The binder covers a largely helical surface of a Pseudomonas protein annotated as a gluconate periplasmic binding protein with a phosphoribosyltransferase domain (GNT I system). Leucines and methionines form a nonpolar strip there, bordered by a tryptophan and several arginines.

Target sequence: MSPLKTLSERMLRALNWRASGRCLLCDANADNPPLAICSGCEADLPWLGAHCLVCALPLTHHGLTCGECLKRRPSFARVEAPWRYEFPVASLINRFKHRADMPFGRLLADLLTQHVQHALDQGLPRPDGLIAVPLSRTRQRQRGFNQAQMLSQWLSRQLHIDTLKDVLIRTADAPAQQQLDARSRKRNLRHAFNLHPDASVNGLHLALVDDVLTTGATADTLARLLLRAGATRVDVYCLARTPKPGDST

Starting minibinder, 65 residues: MKKKYTEEEKAYYLSEYDEAIEIMKDIREQYAATGDPEDLEQVKQAEKIIEALKNLRKKFEEETQ

The two are predicted to dock like this:
Amino acid sequence: MSPLKTLSERMLRALNWRASGRCLLCDANADNPPLAICSGCEADLPWLGAHCLVCALPLTHHGLTCGECLKRRPSFARVEAPWRYEFPVASLINRFKHRADMPFGRLLADLLTQHVQHALDQGLPRPDGLIAVPLSRTRQRQRGFNQAQMLSQWLSRQLHIDTLKDVLIRTADAPAQQQLDARSRKRNLRHAFNLHPDASVNGLHLALVDDVLTTGATADTLARLLLRAGATRVDVYCLARTPKPGDST
Amino acid sequence: MKKKYTEEEKAYYLSEYDEAIEIMKDIREQYAATGDPEDLEQVKQAEKIIEALKNLRKKFEEETQ
Repeated sequence: MSPLKTLSERMLRALNWRASGRCLLCDANADNPPLAICSGCEADLPWLGAHCLVCALPLTHHGLTCGECLKRRPSFARVEAPWRYEFPVASLINRFKHRADMPFGRLLADLLTQHVQHALDQGLPRPDGLIAVPLSRTRQRQRGFNQAQMLSQWLSRQLHIDTLKDVLIRTADAPAQQQLDARSRKRNLRHAFNLHPDASVNGLHLALVDDVLTTGATADTLARLLLRAGATRVDVYCLARTPKPGDST
Repeated sequence: MKKKYTEEEKAYYLSEYDEAIEIMKDIREQYAATGDPEDLEQVKQAEKIIEALKNLRKKFEEETQ
């Protein structure tokens, strides 16, 4: 069965389910349409509490910057994430990412949109464009889609911020990787990403879109690339932020 | 029991079909941009899916008036 055919069937299922007015988690009536979640299940999600002002790492107190960001400031200005990467959000993300469970992906995107819109209303600078974090070609063929790209498209329609296409490419997908890899793999994958030759980001405020932020290394690399190419600011929007190792509770 | 749709519900469904079509167009473009022969089959499949979605949208619009 082709990944694209499976994806299209699941997209149609998500469309029908979202219109049903029922909660995806408990099957009760969704009491805040068009969201496919009831207020009780929504309240039970692992909402990000106090967190780092830069990378959104969960912290014990509001208004702080974590030790890692103080020691080595990342190139992105700010991460917006509604949740910690914990149950049930982690399970929903995995079902979206690996099983193409589109009703959950759309629900997560709807809620991320509300989170970002609220942040914009509270003074977060509005970006000129969204850029999905690239997925390797191998993984795209396996899944049929880039989950970050789908999130970006859902956000784009609801936030009215265009998704910029053909801006970032992942170099590791190049057919000549083996010809380069003696030097590239041994020295570091610092050139794992490039701008598309035709891309122009000069003067733009951009937001990267991804599903989960772990260490932030990929987002930092991409933000640095975009800033060196002339972007004025890079933020990150993601569904979930992992806690510091050993701090899970 | 057959469900009747309000005008608001019809507009919502049509908007969702349009969104699905645009997502599939974006996926088609991602595969087409590589120039890789292995991806040409995926482009053709995406085109078939886009056409099927357009037909489903048209049928929904005609049946719900």

All structures and outcomes here are computed predictions, untested by experiment.

The binder's first helix supplies most of the interface, running from target Arg18 past Leu15, Met11 and Trp154 to Gln140. A loop and the start of the second helix meet target Arg141, and that helix continues past target Leu4 and Leu12. Each candidate is made from the best design so far and compared with it.

## Candidate 1: I49L

Binder Ile49, on the second helix, rests against target Leu4 and Ser8. With leucine in its place, the candidate performs about as well as the starting design in silico. Leu49 keeps both contacts and also reaches target Lys5, so the site seems to accept either shape of a medium-sized aliphatic side chain. Ile49 stays.

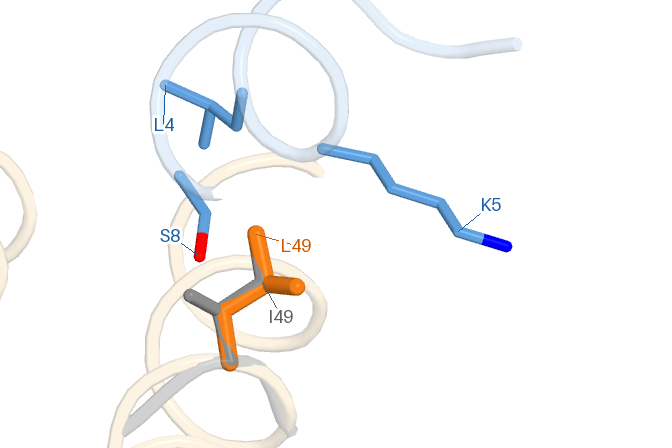
I49L beside target Leu4, Lys5 and Ser8, with the old side chain in gray, the new one in orange and target residues in blue. The close-ups each come from a single predicted structure, whose polar contacts are dashed; some don't hold up in repeat predictions, and the text doesn't count them.

## Candidate 2: Y12F

Binder Tyr12, on the first helix, lies against target Arg18 and hydrogen bonds to it. The edit removes only its hydroxyl. This candidate outperforms the starting design in silico by a wide margin, and Y12F is carried forward.

Phe12 still touches Arg18 and now also meets target Ala19 and Pro34. A likely explanation is that the ring, with no hydroxyl needing water or a polar partner, can settle against these nonpolar residues.

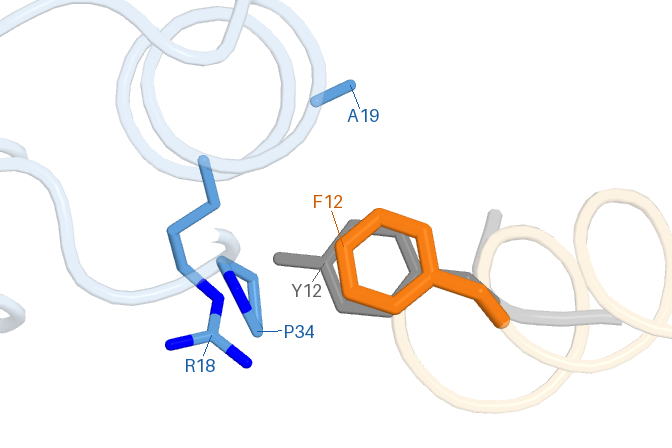
Y12F with target Arg18, Ala19 and Pro34.

## Candidate 3: A20I/Q42N

Binder Ala20, on the first helix, only grazes target Met11, while Gln42, on the second, touches target Leu4 and hydrogen bonds to Ser2. The pair of edits outperforms the best design so far in silico, and both are kept.

Ile20 spans target Met11, Leu12 and Leu15, whereas Asn42 retains Leu4 but gives up the hydrogen bond. Fuller coverage of the nonpolar strip is a plausible cause, although neither edit is tested alone.

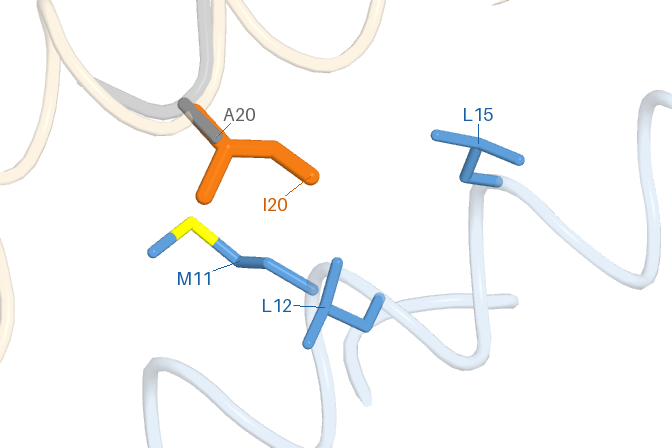
A20I with target Met11, Leu12 and Leu15.

## Candidate 4: D26I

Binder Asp26, on the first helix, forms a salt bridge with target Lys165. Replacing it with isoleucine leaves performance in silico essentially unchanged, so Asp26 remains. Ile26 lies against target Gln149 and Gln153 instead. Surface salt bridges often contribute little because water competes for both partners, which may apply here.

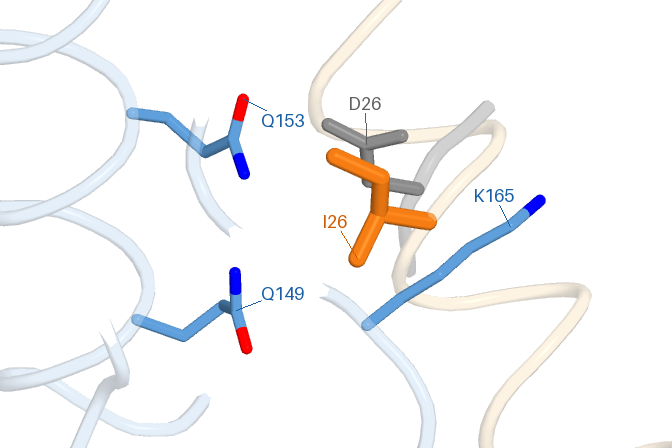
D26I with target Gln149, Gln153 and Lys165.

## Candidate 5: E19L/E29K

On the binder's first helix, Glu19 pairs with target Arg106 and Arg157 and hydrogen bonds to Trp154, while Glu29 pairs with target Lys165. In silico, the candidate greatly underperforms the best design so far and is dropped.

Leu19 touches target Gln153 and Arg157 but can make none of the glutamate's polar bonds. Lys29 finds a new partner in target Asp166. Losing the Glu19 network is the likelier cause, though the charge reversal at position 29 may contribute.

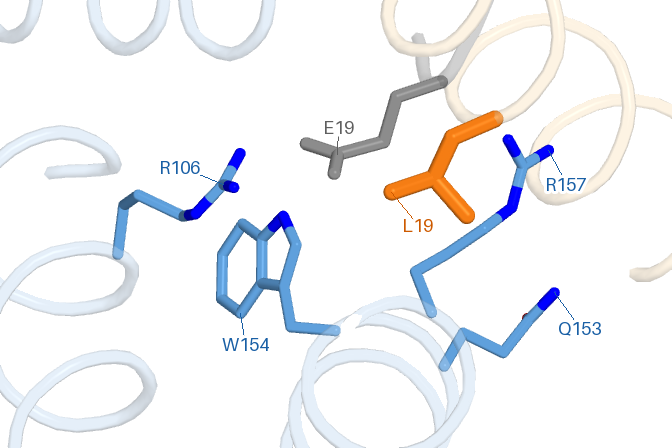
E19L with target Arg106, Gln153, Trp154 and Arg157.

## Candidate 6: E16K

Binder Glu16, a helical turn before Glu19, sits against target Leu15 and forms salt bridges with Arg18 and Arg106. With its charge reversed, the design underperforms severely in silico, and Glu16 is retained.

Lys16 still touches Leu15, but both bridges are gone and its positive charge lies near Arg18. Binder Phe12 also loses target Pro34. Exchanging attraction for repulsion probably unsettles this end of the helix.

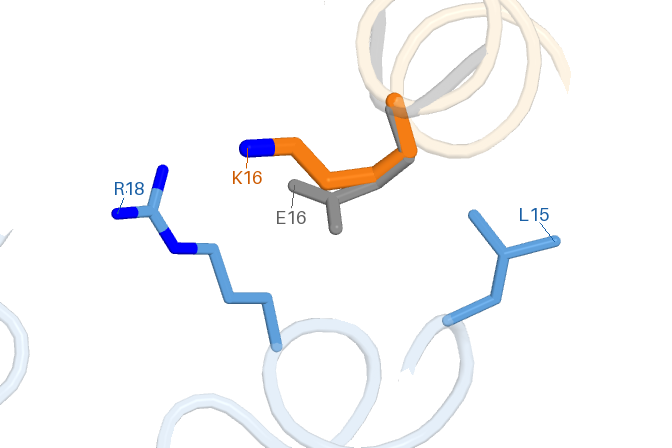
E16K with target Leu15 and Arg18, the old binder superimposed on the new pose.

## Candidate 7: Y31H

Binder Tyr31, late in the first helix, contacts target Leu4 and Gln140 and hydrogen bonds to the Gln140 backbone. The histidine version comes out about level with the best design so far in silico and is not adopted.

His31 only brushes target Gln140 and Gly144. The tyrosine's contacts therefore seem dispensable, unless a new contact between binder Leu56 and target Leu12 compensates.

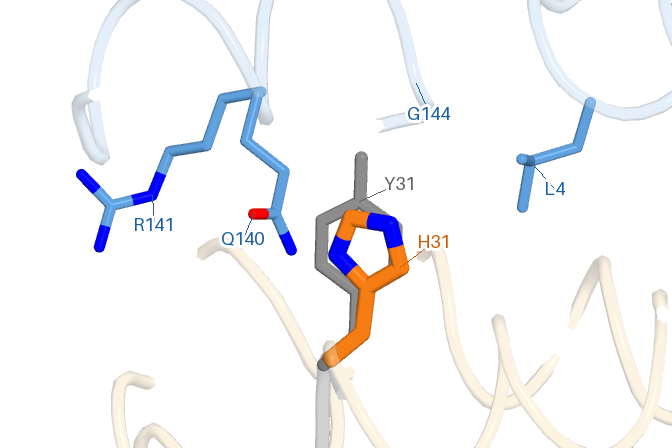
Y31H with target Leu4, Gln140, Arg141 and Gly144.

## Candidate 8: E7D/I23D

Both edits fall in the binder's first helix, where Glu7 has no lasting contact with the target and Ile23 nestles among target Met11, Met150 and Trp154. The candidate underperforms by a large margin in silico, and neither edit is kept.

Asp7 likewise has no steady partner. Asp23 gains a hydrogen bond to Trp154 and a salt bridge to target Arg157, yet remains against both methionines, and binder Glu19 loses its own hydrogen bond to Trp154. The cost of stripping water from a carboxylate in this nonpolar setting probably outweighs the new bonds. Aspartate is also a poor helix former, so either edit could do harm that way.

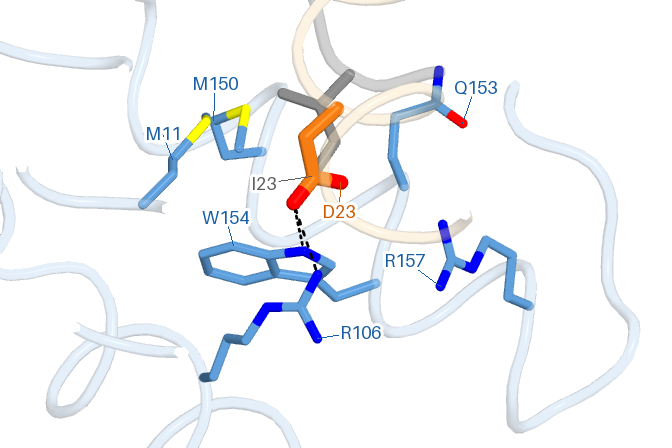
I23D with target Met11, Met150, Trp154, Arg157 and neighbouring residues.

## Candidate 9: I49W

Binder Ile49 now touches target Leu4 and Lys5, and the edit substitutes the largest side chain. The result underperforms the best design so far in silico and is set aside.

Trp49 contacts target Lys5 and Ser8 but not Leu4, and binder Met24 shifts from target Met11 to Leu7. The bulky ring may disturb the fit along the nonpolar strip.

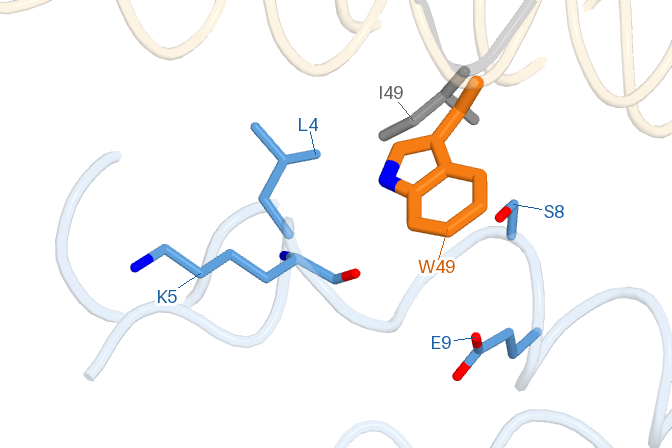
I49W with target Leu4, Lys5, Ser8 and Glu9.

## Candidate 10: F12I/Y31F

Binder Phe12 lies against target Arg18, Ala19 and Pro34, and binder Tyr31 against target Leu4 and Gln140. Changed together, they give a candidate that strongly underperforms in silico and is discarded.

Ile12 keeps Arg18 and Ala19 but misses Pro34, and nearby binder Glu16 loses both salt bridges. Phe31 touches target Gln140, Arg141 and Gly144 without the backbone hydrogen bond. Since Y31H sheds that bond at no evident cost, position 12 is the stronger suspect, though the two edits are not separated.

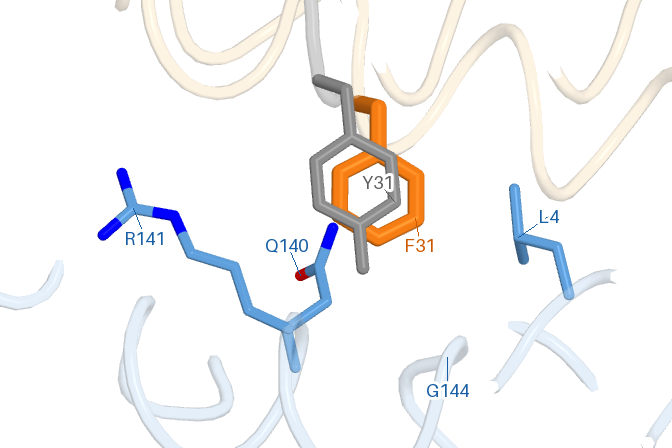
Y31F with target Leu4, Gln140, Arg141 and Gly144.

## Candidate 11: E19I/I20V

Binder Glu19 links target Arg106, Trp154 and Arg157, and its neighbour Ile20 covers target Met11, Leu12 and Leu15. In silico this pair of edits underperforms heavily, so the best design so far stands.

Ile19 still lies against Trp154 and Arg157 but makes no polar bonds, and the shorter Val20 reaches only Met11. Either loss could matter. As with E19L/E29K, the result suggests that nonpolar contact cannot replace the carboxylate at position 19.

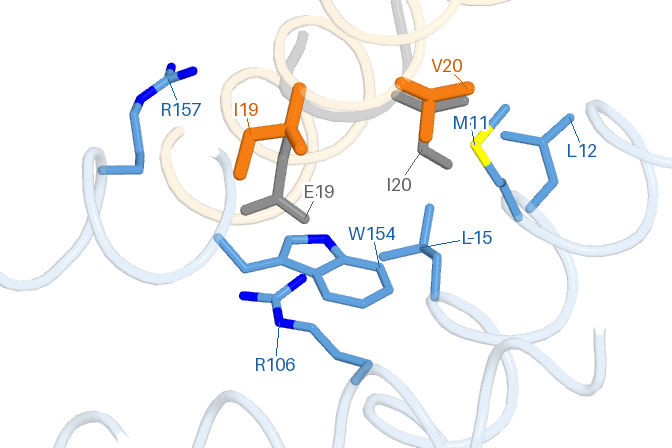
E19I/I20V with target Met11, Leu12, Leu15, Arg106, Trp154 and Arg157.

## Candidate 12: I27V/Y31V

Binder Ile27 skims target Leu4, Leu7, Gly144 and Phe145, and Tyr31, one turn along, contacts target Leu4 and Gln140. With valine at both positions, the candidate underperforms in silico and is not carried forward.

Val27 only grazes Leu4 and Leu7, Val31 has no persistent contact, and binder Asn42 loses Leu4. Shrinking two neighbouring side chains may leave this patch underfilled, even though histidine alone is tolerated at position 31.

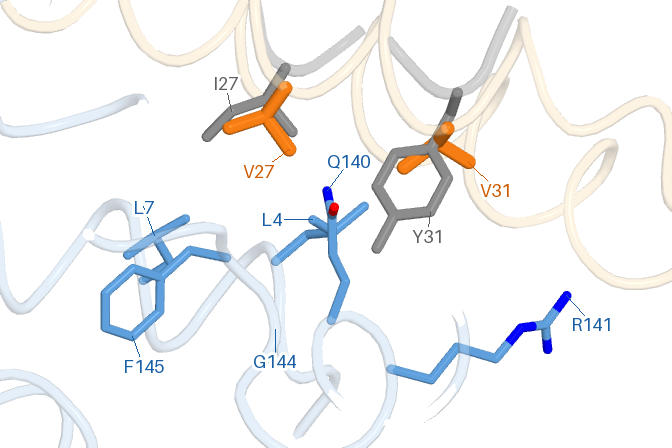
I27V/Y31V with target Leu4, Leu7, Gln140, Arg141, Gly144 and Phe145.

## Candidate 13: D26W/I49Y

Aromatic rings replace binder Asp26, which pairs with target Lys165, and binder Ile49, which touches target Leu4 and Lys5. The design underperforms the best design so far in silico, and both edits are dropped.

Trp26 spreads over target Gln149, Gln153, Thr163 and Lys165. Tyr49 keeps the isoleucine's partners, while binder Tyr31 loses Leu4. These contacts do not readily explain the decline, although I49W also hints that position 49 accommodates large rings poorly.

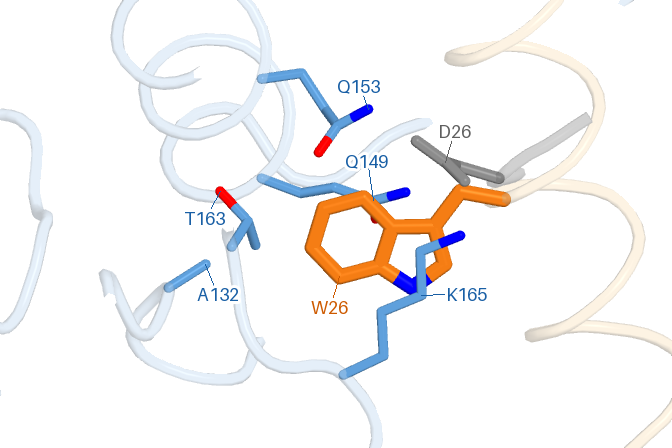
D26W with target Ala132, Gln149, Gln153, Thr163 and Lys165.

## Candidate 14: F12Y

This edit restores the hydroxyl to binder Phe12, whose ring touches target Arg18, Ala19 and Pro34. The candidate underperforms sharply in silico, and Phe12 stays.

Tyr12 hydrogen bonds to Arg18 but loses the ring's close packing. The result mirrors Y12F and supports the inference that nonpolar contact here is worth more than the hydrogen bond.

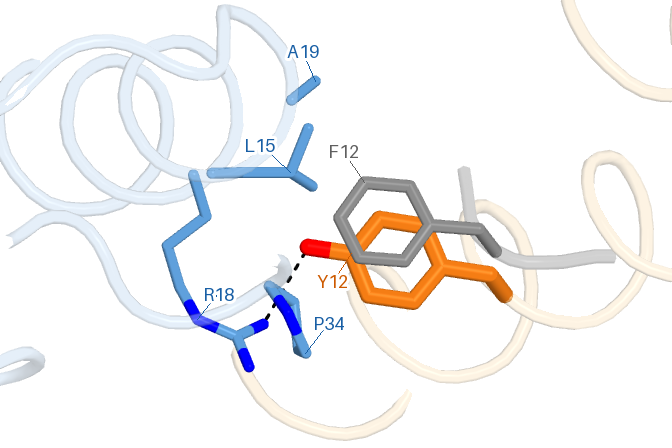
F12Y with target Leu15, Arg18, Ala19 and Pro34.

## Candidate 15: D26S

A small, neutral serine replaces binder Asp26, the salt bridge partner of target Lys165. In silico the candidate roughly matches the best design so far, which is left unchanged. Ser26 hydrogen bonds to target Gln153 instead. With isoleucine also tolerated, this position does not appear to need a charge.

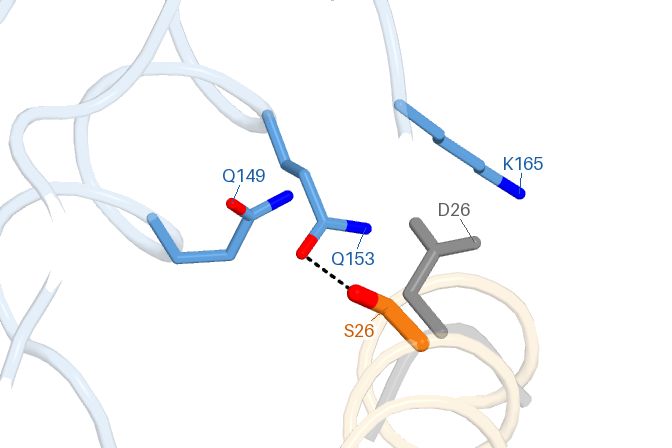
D26S with target Gln149, Gln153 and Lys165.

## What the target wants from a binder

The best design overall is candidate 3, which carries Y12F/A20I/Q42N. It far outperforms the starting design in silico, and its interface is predicted with confidence.

Final sequence: MKKKYTEEEKAFYLSEYDEIIEIMKDIREQYAATGDPEDLENVKQAEKIIEALKNLRKKFEEETQ

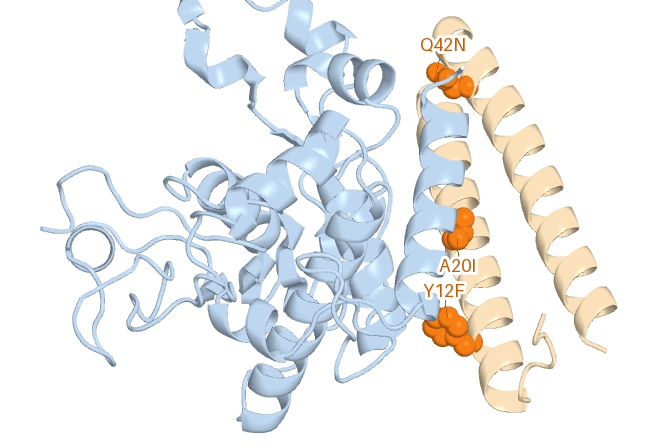
The final complex, with the target in pale blue, the binder in pale orange and the side chains changed by Y12F/A20I/Q42N as orange spheres.

The predictions favor a first helix that combines nonpolar packing with acidic residues facing the target's arginines. The clearest preferences, each shown by a single edit, are phenylalanine at binder position 12, against target Arg18, Ala19 and Pro34, and glutamate over lysine at 16, beside target Arg18 and Arg106. Paired edits also point to glutamate at 19, joining target Arg106, Trp154 and Arg157, and to isoleucines at 20 and 23, covering the leucine and methionine strip.

Farther out, the predictions are more permissive. Binder position 26 accepts aspartate, isoleucine or serine, 31 accepts tyrosine or histidine, and 49 accepts isoleucine or leucine. They disfavor a ring hydroxyl at 12, a positive charge at 16 and a large aromatic at 49. With less certainty, they also disfavor isoleucine at 12, a nonpolar residue at 19, a carboxylate at 23, and shrinking 27 and 31 together.